# Nanobody changes against a NadR/Ttd14 AAA domain-containing protein

An arginine stood on a helix at the heart of the site, offering a charged tip for hydrogen bonds and a long stem for packing. Beside it lay hydrophobic side chains and an exposed strand. The target was a NadR/Ttd14 AAA domain-containing protein from Bacillota, possibly a single domain, and the binder was a nanobody. All structures and binding effects described here were computed, not measured in a laboratory.

Target sequence: MRLREPVVAIVGVCAAGKTTLAAGLNAAGIRAYSVPQEHSVVRRLWKHLHPDANILVMLDARWETARRRRPEIRYGPERLEEQRRRLAYARAECDLYLPTDDLSIEDVRQRVLAFIETWKEKERT

Starting nanobody: QVQLVESGGGLVQVGGSLRLSCVVSGSISDLNIIGWYRQAPGKRREMVADIFSSGRTLYAGSVKGRFTISRDNAKKTSYLQMNNVKPEDTGVYYCRLFGKGDYWGQGTQVTVSS

Predicted structure:
Amino acid sequence: MRLREPVVAIVGVCAAGKTTLAAGLNAAGIRAYSVPQEHSVVRRLWKHLHPDANILVMLDARWETARRRRPEIRYGPERLEEQRRRLAYARAECDLYLPTDDLSIEDVRQRVLAFIETWKEKERT
Amino acid sequence: QVQLVESGGGLVQVGGSLRLSCVVSGSISDLNIIGWYRQAPGKRREMVADIFSSGRTLYAGSVKGRFTISRDNAKKTSYLQMNNVKPEDTGVYYCRLFGKGDYWGQGTQVTVSS
């Protein structure tokens, strides 16, 4: 029986690192998609756009972290809280919830890669 | 309701050893990561080590070869064995649980004296 390959959907608030993580996973040969769920009224946008995704990773970051990462941001922290409301279904359904405030880009990538390997081991059983 | 409680912090001499413990209470997912973080005064909190439910480990470069993370799933406990400690290891050490949620302990102080 052929095991399912990992297909990762990545959601999260702006400046949490979704695009960077997706790029890192794809460079490692893992199909991964950054999904703009934080901007969508579609409750499960990641399922609509990528119905073959079998791992949902939700990234997060505090406002202070987002502002530091993107100094050009011209809106306040209330926009970030609104984004979290649009992420409520993803938060409830994700396989991994990973706030990135205390993590480097490499820390995030390594954790998600190791999580995917653990997922693959569970799939073999 | 998940709660994490650290213990084992204290004063340790340079080059010495100390073992931290983190007890997890409550219901946790099968796929999870227990991590140890630390924060020195005036510095950002930084990752020290992670251990996955599978037993796979990751370490920060600054502690690799000196610290060992482990877990006892029956006791729902993680341990951080700190060997050959250095002054830069001084800080508050936090246990963290990742999975479908993100939970922190209250922290335990480690102070390395010369």

Numbering ran sequentially along each chain, without an antibody scheme. At the start, CDR1 and CDR2 met the target helix carrying Arg111, Phe115 and Thr118, while CDR3 lay along the strand around target Tyr97. Each trial began from the running best and was compared with it.

## Trial 1: p.Lys100Trp

The change p.Lys100Trp was predicted to be strongly deleterious. Lys100, in CDR3, had hydrogen-bonded through its backbone to target Arg91, and the variant had no reliable pose. Tryptophan has the same backbone atoms, so its side chain may simply have suited this spot poorly. The starting design stayed.

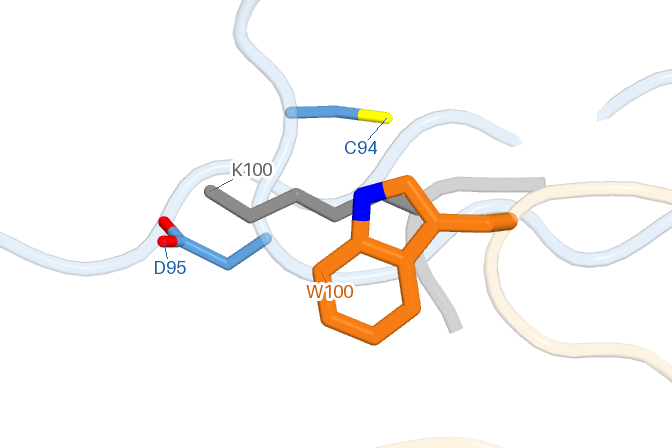
Close-up of p.Lys100Trp with target Cys94 and Asp95, showing the old side chain in gray, the new one in orange and target residues in blue. Here and below, any dashes link polar atoms that lie close in one sampled model; a bond that most other predictions lack is treated as absent in the text.

## Trial 2: p.Leu58Lys and p.Lys100Ser

Together, p.Leu58Lys and p.Lys100Ser were predicted to be highly deleterious. Leu58, in CDR2, had packed against target Gln110 and Arg111, and no convincing complex remained. A lysine beside that arginine could have been repelled, but its effect was inseparable from the shortening of binder residue 100. Neither was kept.

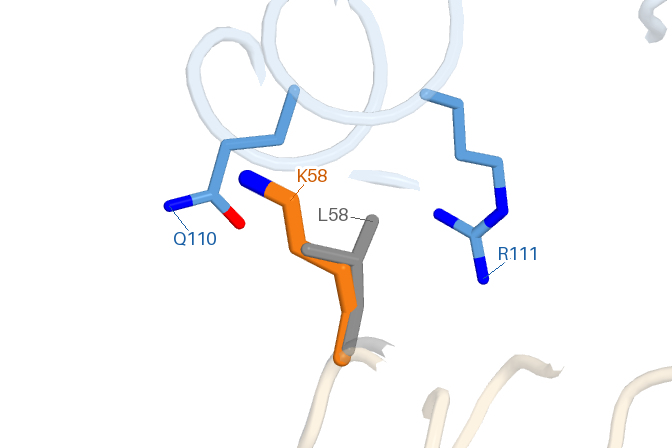
The p.Leu58Lys change beside target Gln110 and Arg111, with the variant laid onto the earlier pose.

## Trial 3: p.Leu58Thr

Alone, p.Leu58Thr was predicted to be strongly deleterious and was dropped. The binder could no longer be placed with confidence. In this design, leucine's reach toward target Gln110 and Arg111 may have provided support that the shorter threonine could not.

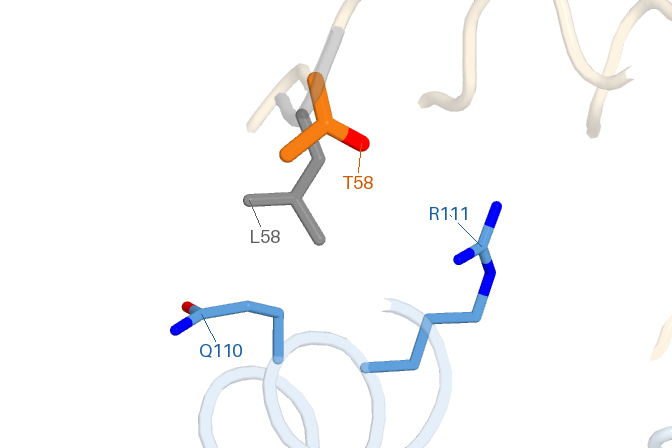
The p.Leu58Thr change with target Gln110 and Arg111.

## Trial 4: p.Phe52Thr and p.Ser54Thr

The CDR2 pair p.Phe52Thr and p.Ser54Thr was predicted to be beneficial. Phe52 had covered target Arg111, Ala114 and Phe115, whereas Thr52 touched only Ala114. Thr54 gave up serine's hydrogen bond to target Thr118 but packed against both Thr118 and Glu121. Binder Leu31 also reached Thr118, although binder Arg56 left Ala114. Removing the ring may have let the loops settle differently on the helix. Both changes entered the running best.

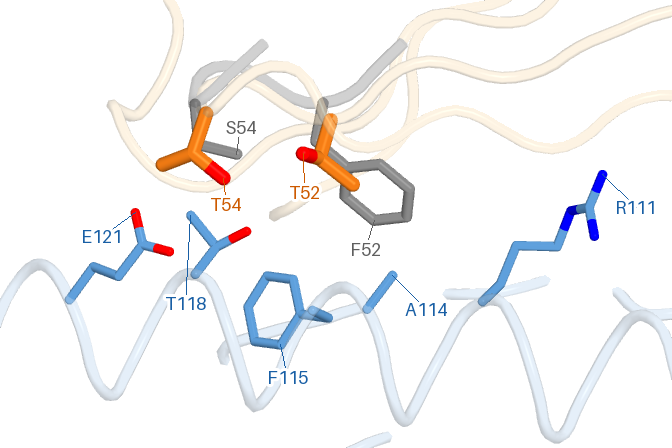
The p.Phe52Thr and p.Ser54Thr changes with target Arg111, Ala114, Phe115, Thr118 and Glu121.

## Trial 5: p.Asp50Gln

A strongly deleterious effect was predicted for p.Asp50Gln. Asp50, in CDR2, had formed a salt bridge with target Arg111, which neutral glutamine could not reproduce. That loss plausibly explained why no dependable pose emerged, and the aspartate stayed.

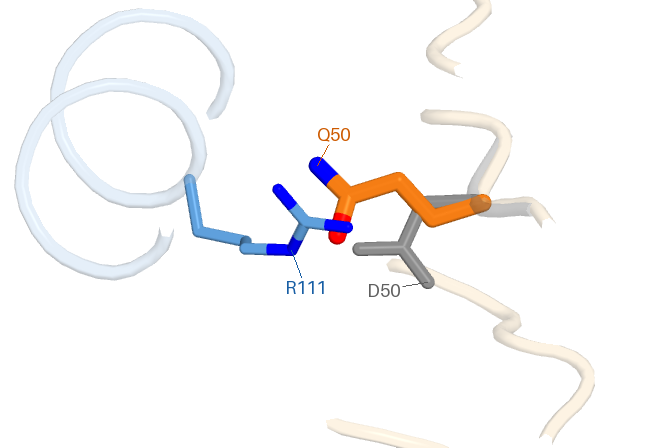
The p.Asp50Gln change near target Arg111, with the variant laid onto the earlier pose.

## Trial 6: p.Asn32Leu and p.Thr54Ser

Combining p.Asn32Leu with p.Thr54Ser was predicted to be deleterious. Binder residue 32, in CDR1, made no lasting target contact in either form. Ser54 recovered the hydrogen bond to target Thr118 but lost threonine's packing on Thr118 and Glu121, and binder Leu31 came away from target Phe115, Thr118 and Trp119. Poorer coverage of the helix was a plausible cause, though either change could have produced it. Both were discarded.

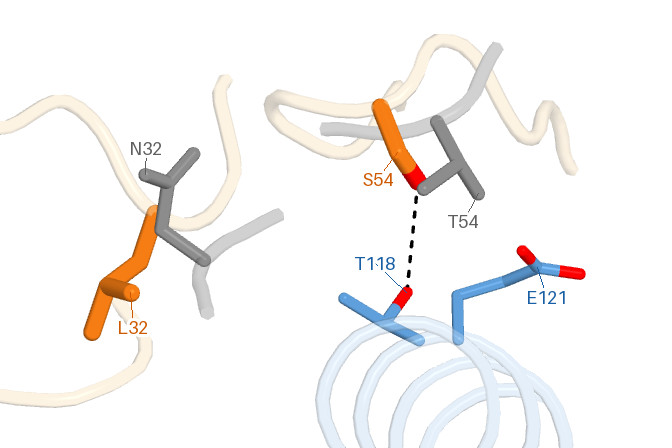
The p.Thr54Ser and p.Asn32Leu changes with target Thr118 and Glu121.

## Trial 7: p.Ser53Arg, p.Gly99Asp and p.Lys100Glu

The set p.Ser53Arg, p.Gly99Asp and p.Lys100Glu was predicted to be severely deleterious. Ser53 had only grazed target Thr118, but Gly99 had paired backbone to backbone with target Tyr97, and Lys100 had bonded to target Arg91. No credible pose survived. New acidic groups near target Asp95 might have been repelled, or any side chain at binder position 99 might have hindered the pairing. None was retained.

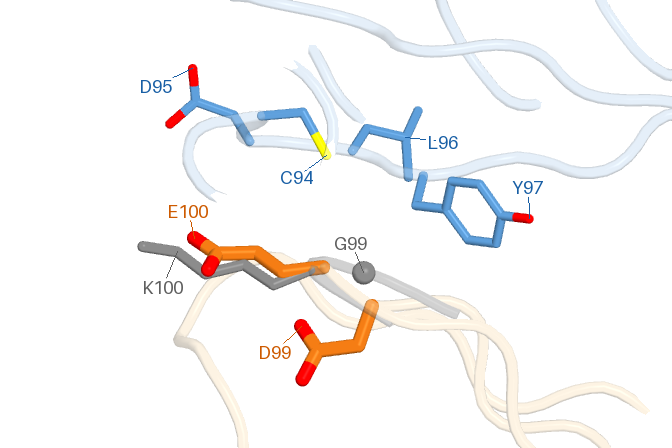
The p.Lys100Glu and p.Gly99Asp changes with target Cys94, Asp95, Leu96 and Tyr97, with the variant laid onto the earlier pose.

## Trial 8: p.Leu31Tyr, p.Leu58Asn and p.Gly99Pro

Made together, p.Leu31Tyr, p.Leu58Asn and p.Gly99Pro were predicted to be strongly deleterious. Leu31 had nestled among target Phe115, Thr118, Trp119 and Lys122, and Leu58 had touched target Gln110. The variant's placement was uncertain. Tyrosine may have crowded the helix, and proline, lacking a backbone NH, could have disrupted pairing with target Tyr97. The running best stood.

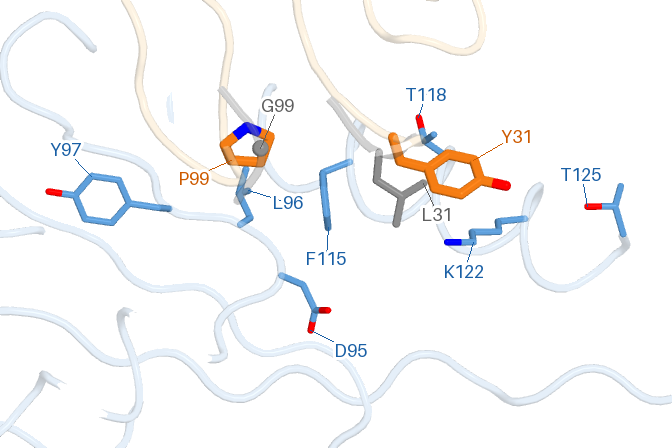
The p.Leu31Tyr and p.Gly99Pro changes with target Asp95, Leu96, Tyr97, Phe115, Thr118, Lys122 and Thr125, with the variant laid onto the earlier pose.

## Trial 9: p.Ser53His

The change p.Ser53His was predicted to be neutral. Serine had scarcely brushed target Thr118 and histidine found no steady partner, suggesting that this CDR2 position contributed little. Serine was retained.

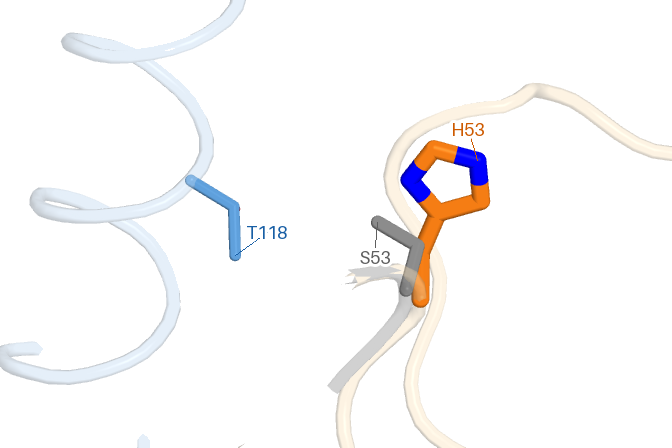
The p.Ser53His change with target Thr118.

## Trial 10: p.Thr52Val and p.Arg96His

For p.Thr52Val with p.Arg96His, the predicted effect was highly deleterious. Binder Thr52 had rested on target Ala114, while binder Arg96, in CDR3, had only skimmed target Pro99 and Asp102. Valine kept threonine's shape without its hydroxyl, yet no trustworthy pose was found. These modest contacts did not explain so large a drop, and both changes were set aside.

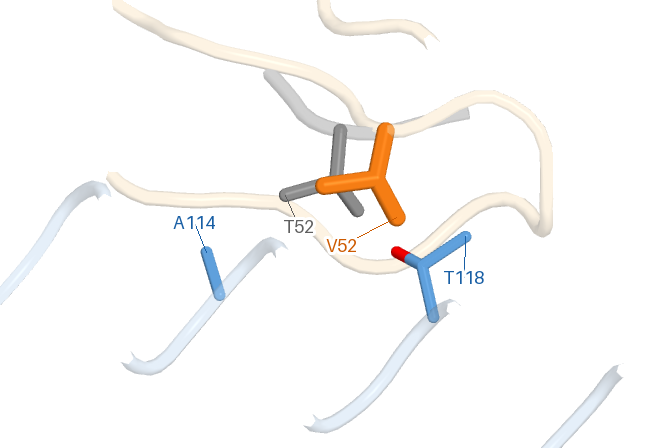
The p.Thr52Val change with target Ala114 and Thr118.

## Trial 11: p.Thr52His and p.Leu58Asn

The pair p.Thr52His and p.Leu58Asn was predicted to be markedly deleterious. The replaced residues had packed on target Ala114 and Gln110, respectively, and the variant lacked a well-defined pose. A ring at binder position 52 may have been less suitable than a small side chain, but histidine was not tested alone. Neither change was kept.

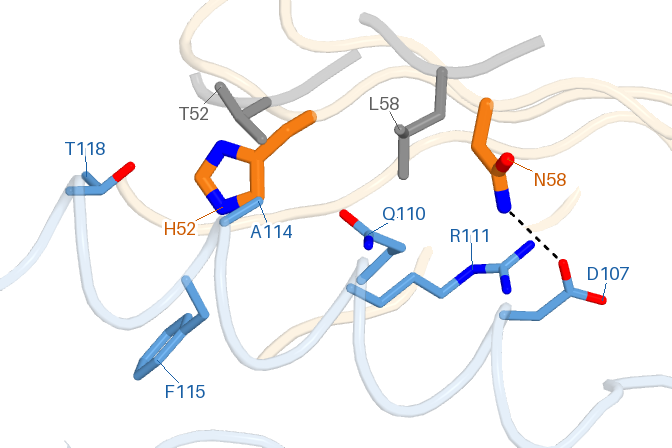
The p.Thr52His and p.Leu58Asn changes with target Asp107, Gln110, Arg111, Ala114, Phe115 and Thr118.

## Trial 12: p.Leu31Val and p.Lys100Phe

Jointly, p.Leu31Val and p.Lys100Phe were predicted to be strongly deleterious and were discarded. Without a reliable pose, neither Leu31's packing around target Phe115 and Trp119 nor Lys100's bond to target Arg91 could be confirmed in the variant. The result echoed the earlier aromatic replacement of Lys100, although valine may also have contributed.

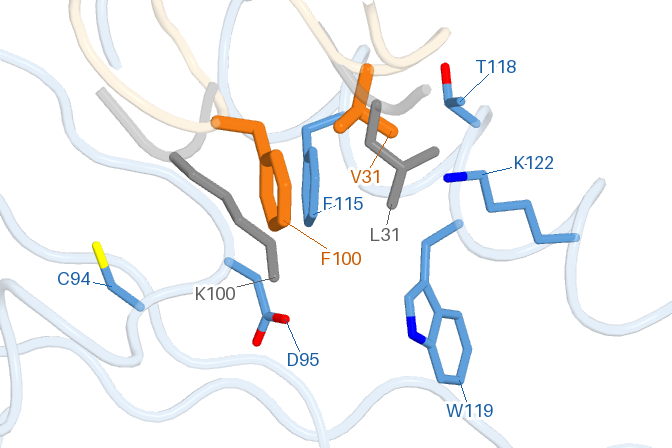
The p.Leu31Val and p.Lys100Phe changes with target Cys94, Asp95, Phe115, Thr118, Trp119 and Lys122.

## Trial 13: p.Leu31Pro, p.Arg96Asn and p.Phe98Tyr

The combination p.Leu31Pro, p.Arg96Asn and p.Phe98Tyr was predicted to be beneficial. Pro31 held target Phe115 and Thr118 but released Trp119 and Lys122, while binder Ile33 gained packing on Ala114 and Phe115. Binder Tyr98 kept phenylalanine's contact with target Arg111 and shifted from target Leu98 to Leu96.

Target Arg111 lost its salt bridge to binder Asp50 and its packing with Met47, but gained hydrogen bonds from Asn96 and framework Tyr37. Replacing binder Arg96 with a neutral acceptor may have made this region more welcoming to the target's arginine, though no change was isolated. All three were carried forward.

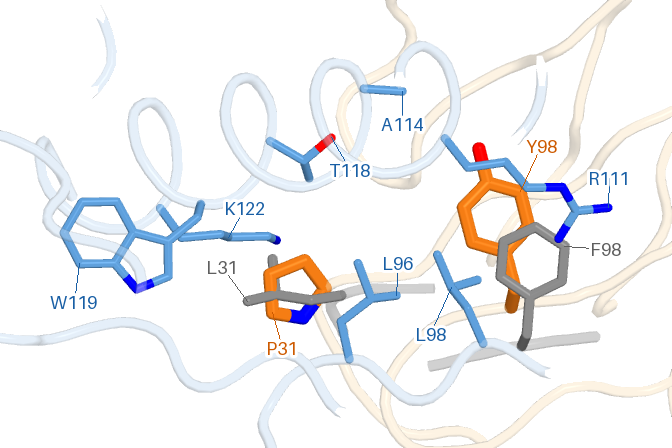
The p.Leu31Pro and p.Phe98Tyr changes with target Leu96, Leu98, Arg111, Ala114, Thr118, Trp119 and Lys122.

## Trial 14: p.Thr54Ser and p.Gly99Phe

A strongly deleterious outcome was predicted for p.Thr54Ser with p.Gly99Phe. Thr54 had by then packed against target Thr118, Glu121 and Lys122 and hydrogen-bonded to Glu121, while Gly99 still paired with target Tyr97. The variant had no convincing pose. Losing threonine's methyl group or adding bulk against the strand could each have been responsible. The running best was unchanged.

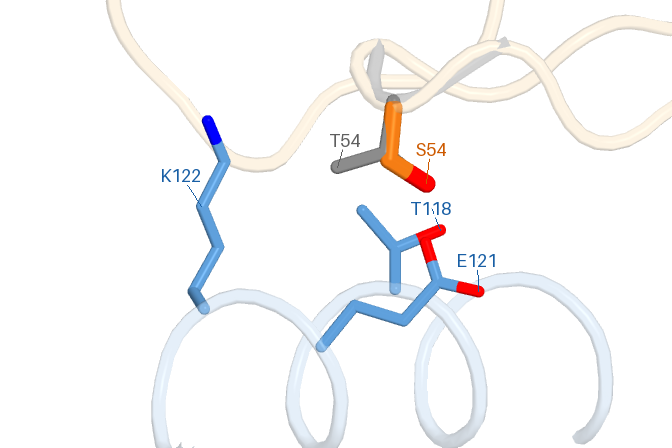
The p.Thr54Ser change with target Thr118, Glu121 and Lys122, with the variant laid onto the earlier pose.

## Trial 15: p.Leu58Ser

The change p.Leu58Ser was predicted to be beneficial and was adopted. Neither leucine nor serine made a steady target contact here, so the contacts did not explain the gain. Unlike in trial 3, Leu58 had no packing left to lose, and a small polar residue may have suited the freed position.

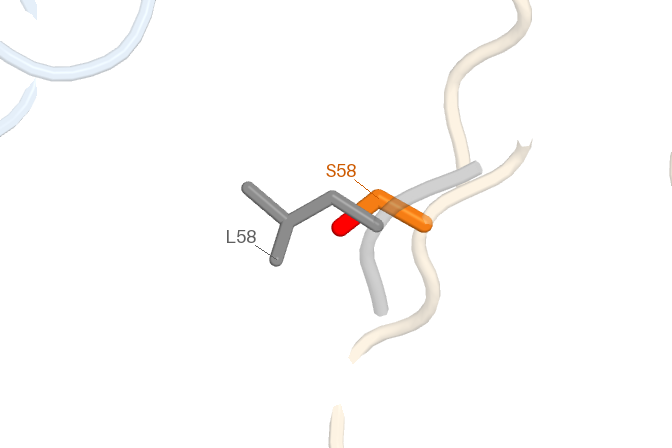
The p.Leu58Ser change, with no target residue close enough to be drawn.

## Trial 16: p.Thr52Ser and p.Asp102Phe

Together, p.Thr52Ser and p.Asp102Phe were predicted to be beneficial. Ser52 preserved the contact that Thr52 had developed with target Thr118. Binder Asp102, in CDR3, had touched target Pro99 and formed a salt bridge with Arg111. Phe102 gave up that bridge but lay across target Tyr97, Leu98 and Pro99, and binder Tyr37 gained packing on Arg111. Broader nonpolar coverage may have outweighed the lost charge pair, though serine's share was unknown. Both changes were kept.

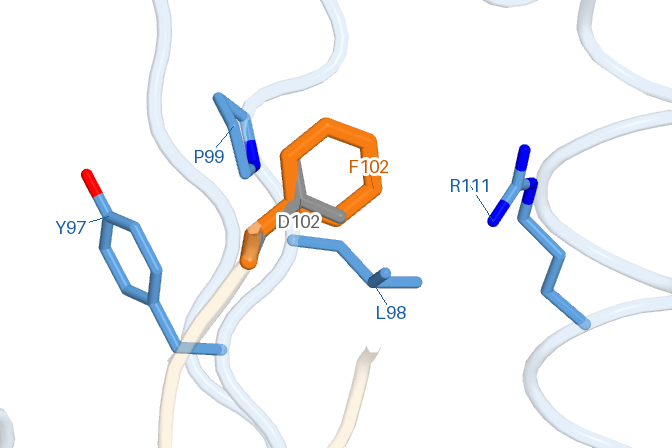
The p.Asp102Phe change with target Tyr97, Leu98, Pro99 and Arg111.

## The resulting design

The design from trial 16 was the overall best, with a confidently modelled interface and a large predicted improvement over the start. It carried p.Leu31Pro, p.Phe52Ser, p.Ser54Thr, p.Leu58Ser, p.Arg96Asn, p.Phe98Tyr and p.Asp102Phe.

Final nanobody: QVQLVESGGGLVQVGGSLRLSCVVSGSISDPNIIGWYRQAPGKRREMVADISSTGRTSYAGSVKGRFTISRDNAKKTSYLQMNNVKPEDTGVYYCNLYGKGFYWGQGTQVTVSS

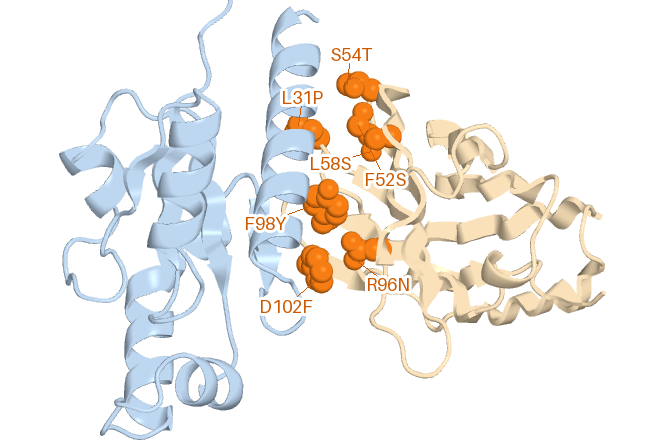
The whole final complex, with the target in pale blue, the binder in pale orange and side chains that differ from the start as orange spheres.

## What the predictions favored

Along the target strand, the predictions favored binder Gly99 for backbone pairing with Tyr97, flanked by aromatic side chains: Tyr98 on target Leu96 and Leu98, and Phe102 across target Tyr97 to Pro99. Binder Lys100 ended with hydrogen bonds to target Arg91, Ala92 and Asp95.

Target Arg111 appeared to need polar partners, first a salt bridge from binder Asp50 and later hydrogen bonds from Tyr37 and Asn96. Further along the helix, compact nonpolar Pro31 and Ile33 covered the patch around target Phe115, and small hydroxyl-bearing Ser52 and Thr54 met target Thr118. Binder Thr54 also bonded to target Glu121, and binder Asp30 paired with target Lys122.

The predictions argued against replacing binder Gly99 or Lys100, or returning Thr54 to serine, although among these only p.Lys100Trp was tested alone. They also discouraged removing a working contact with nothing in its place: shortening binder Leu58 was deleterious while it touched the target, and beneficial once it no longer did.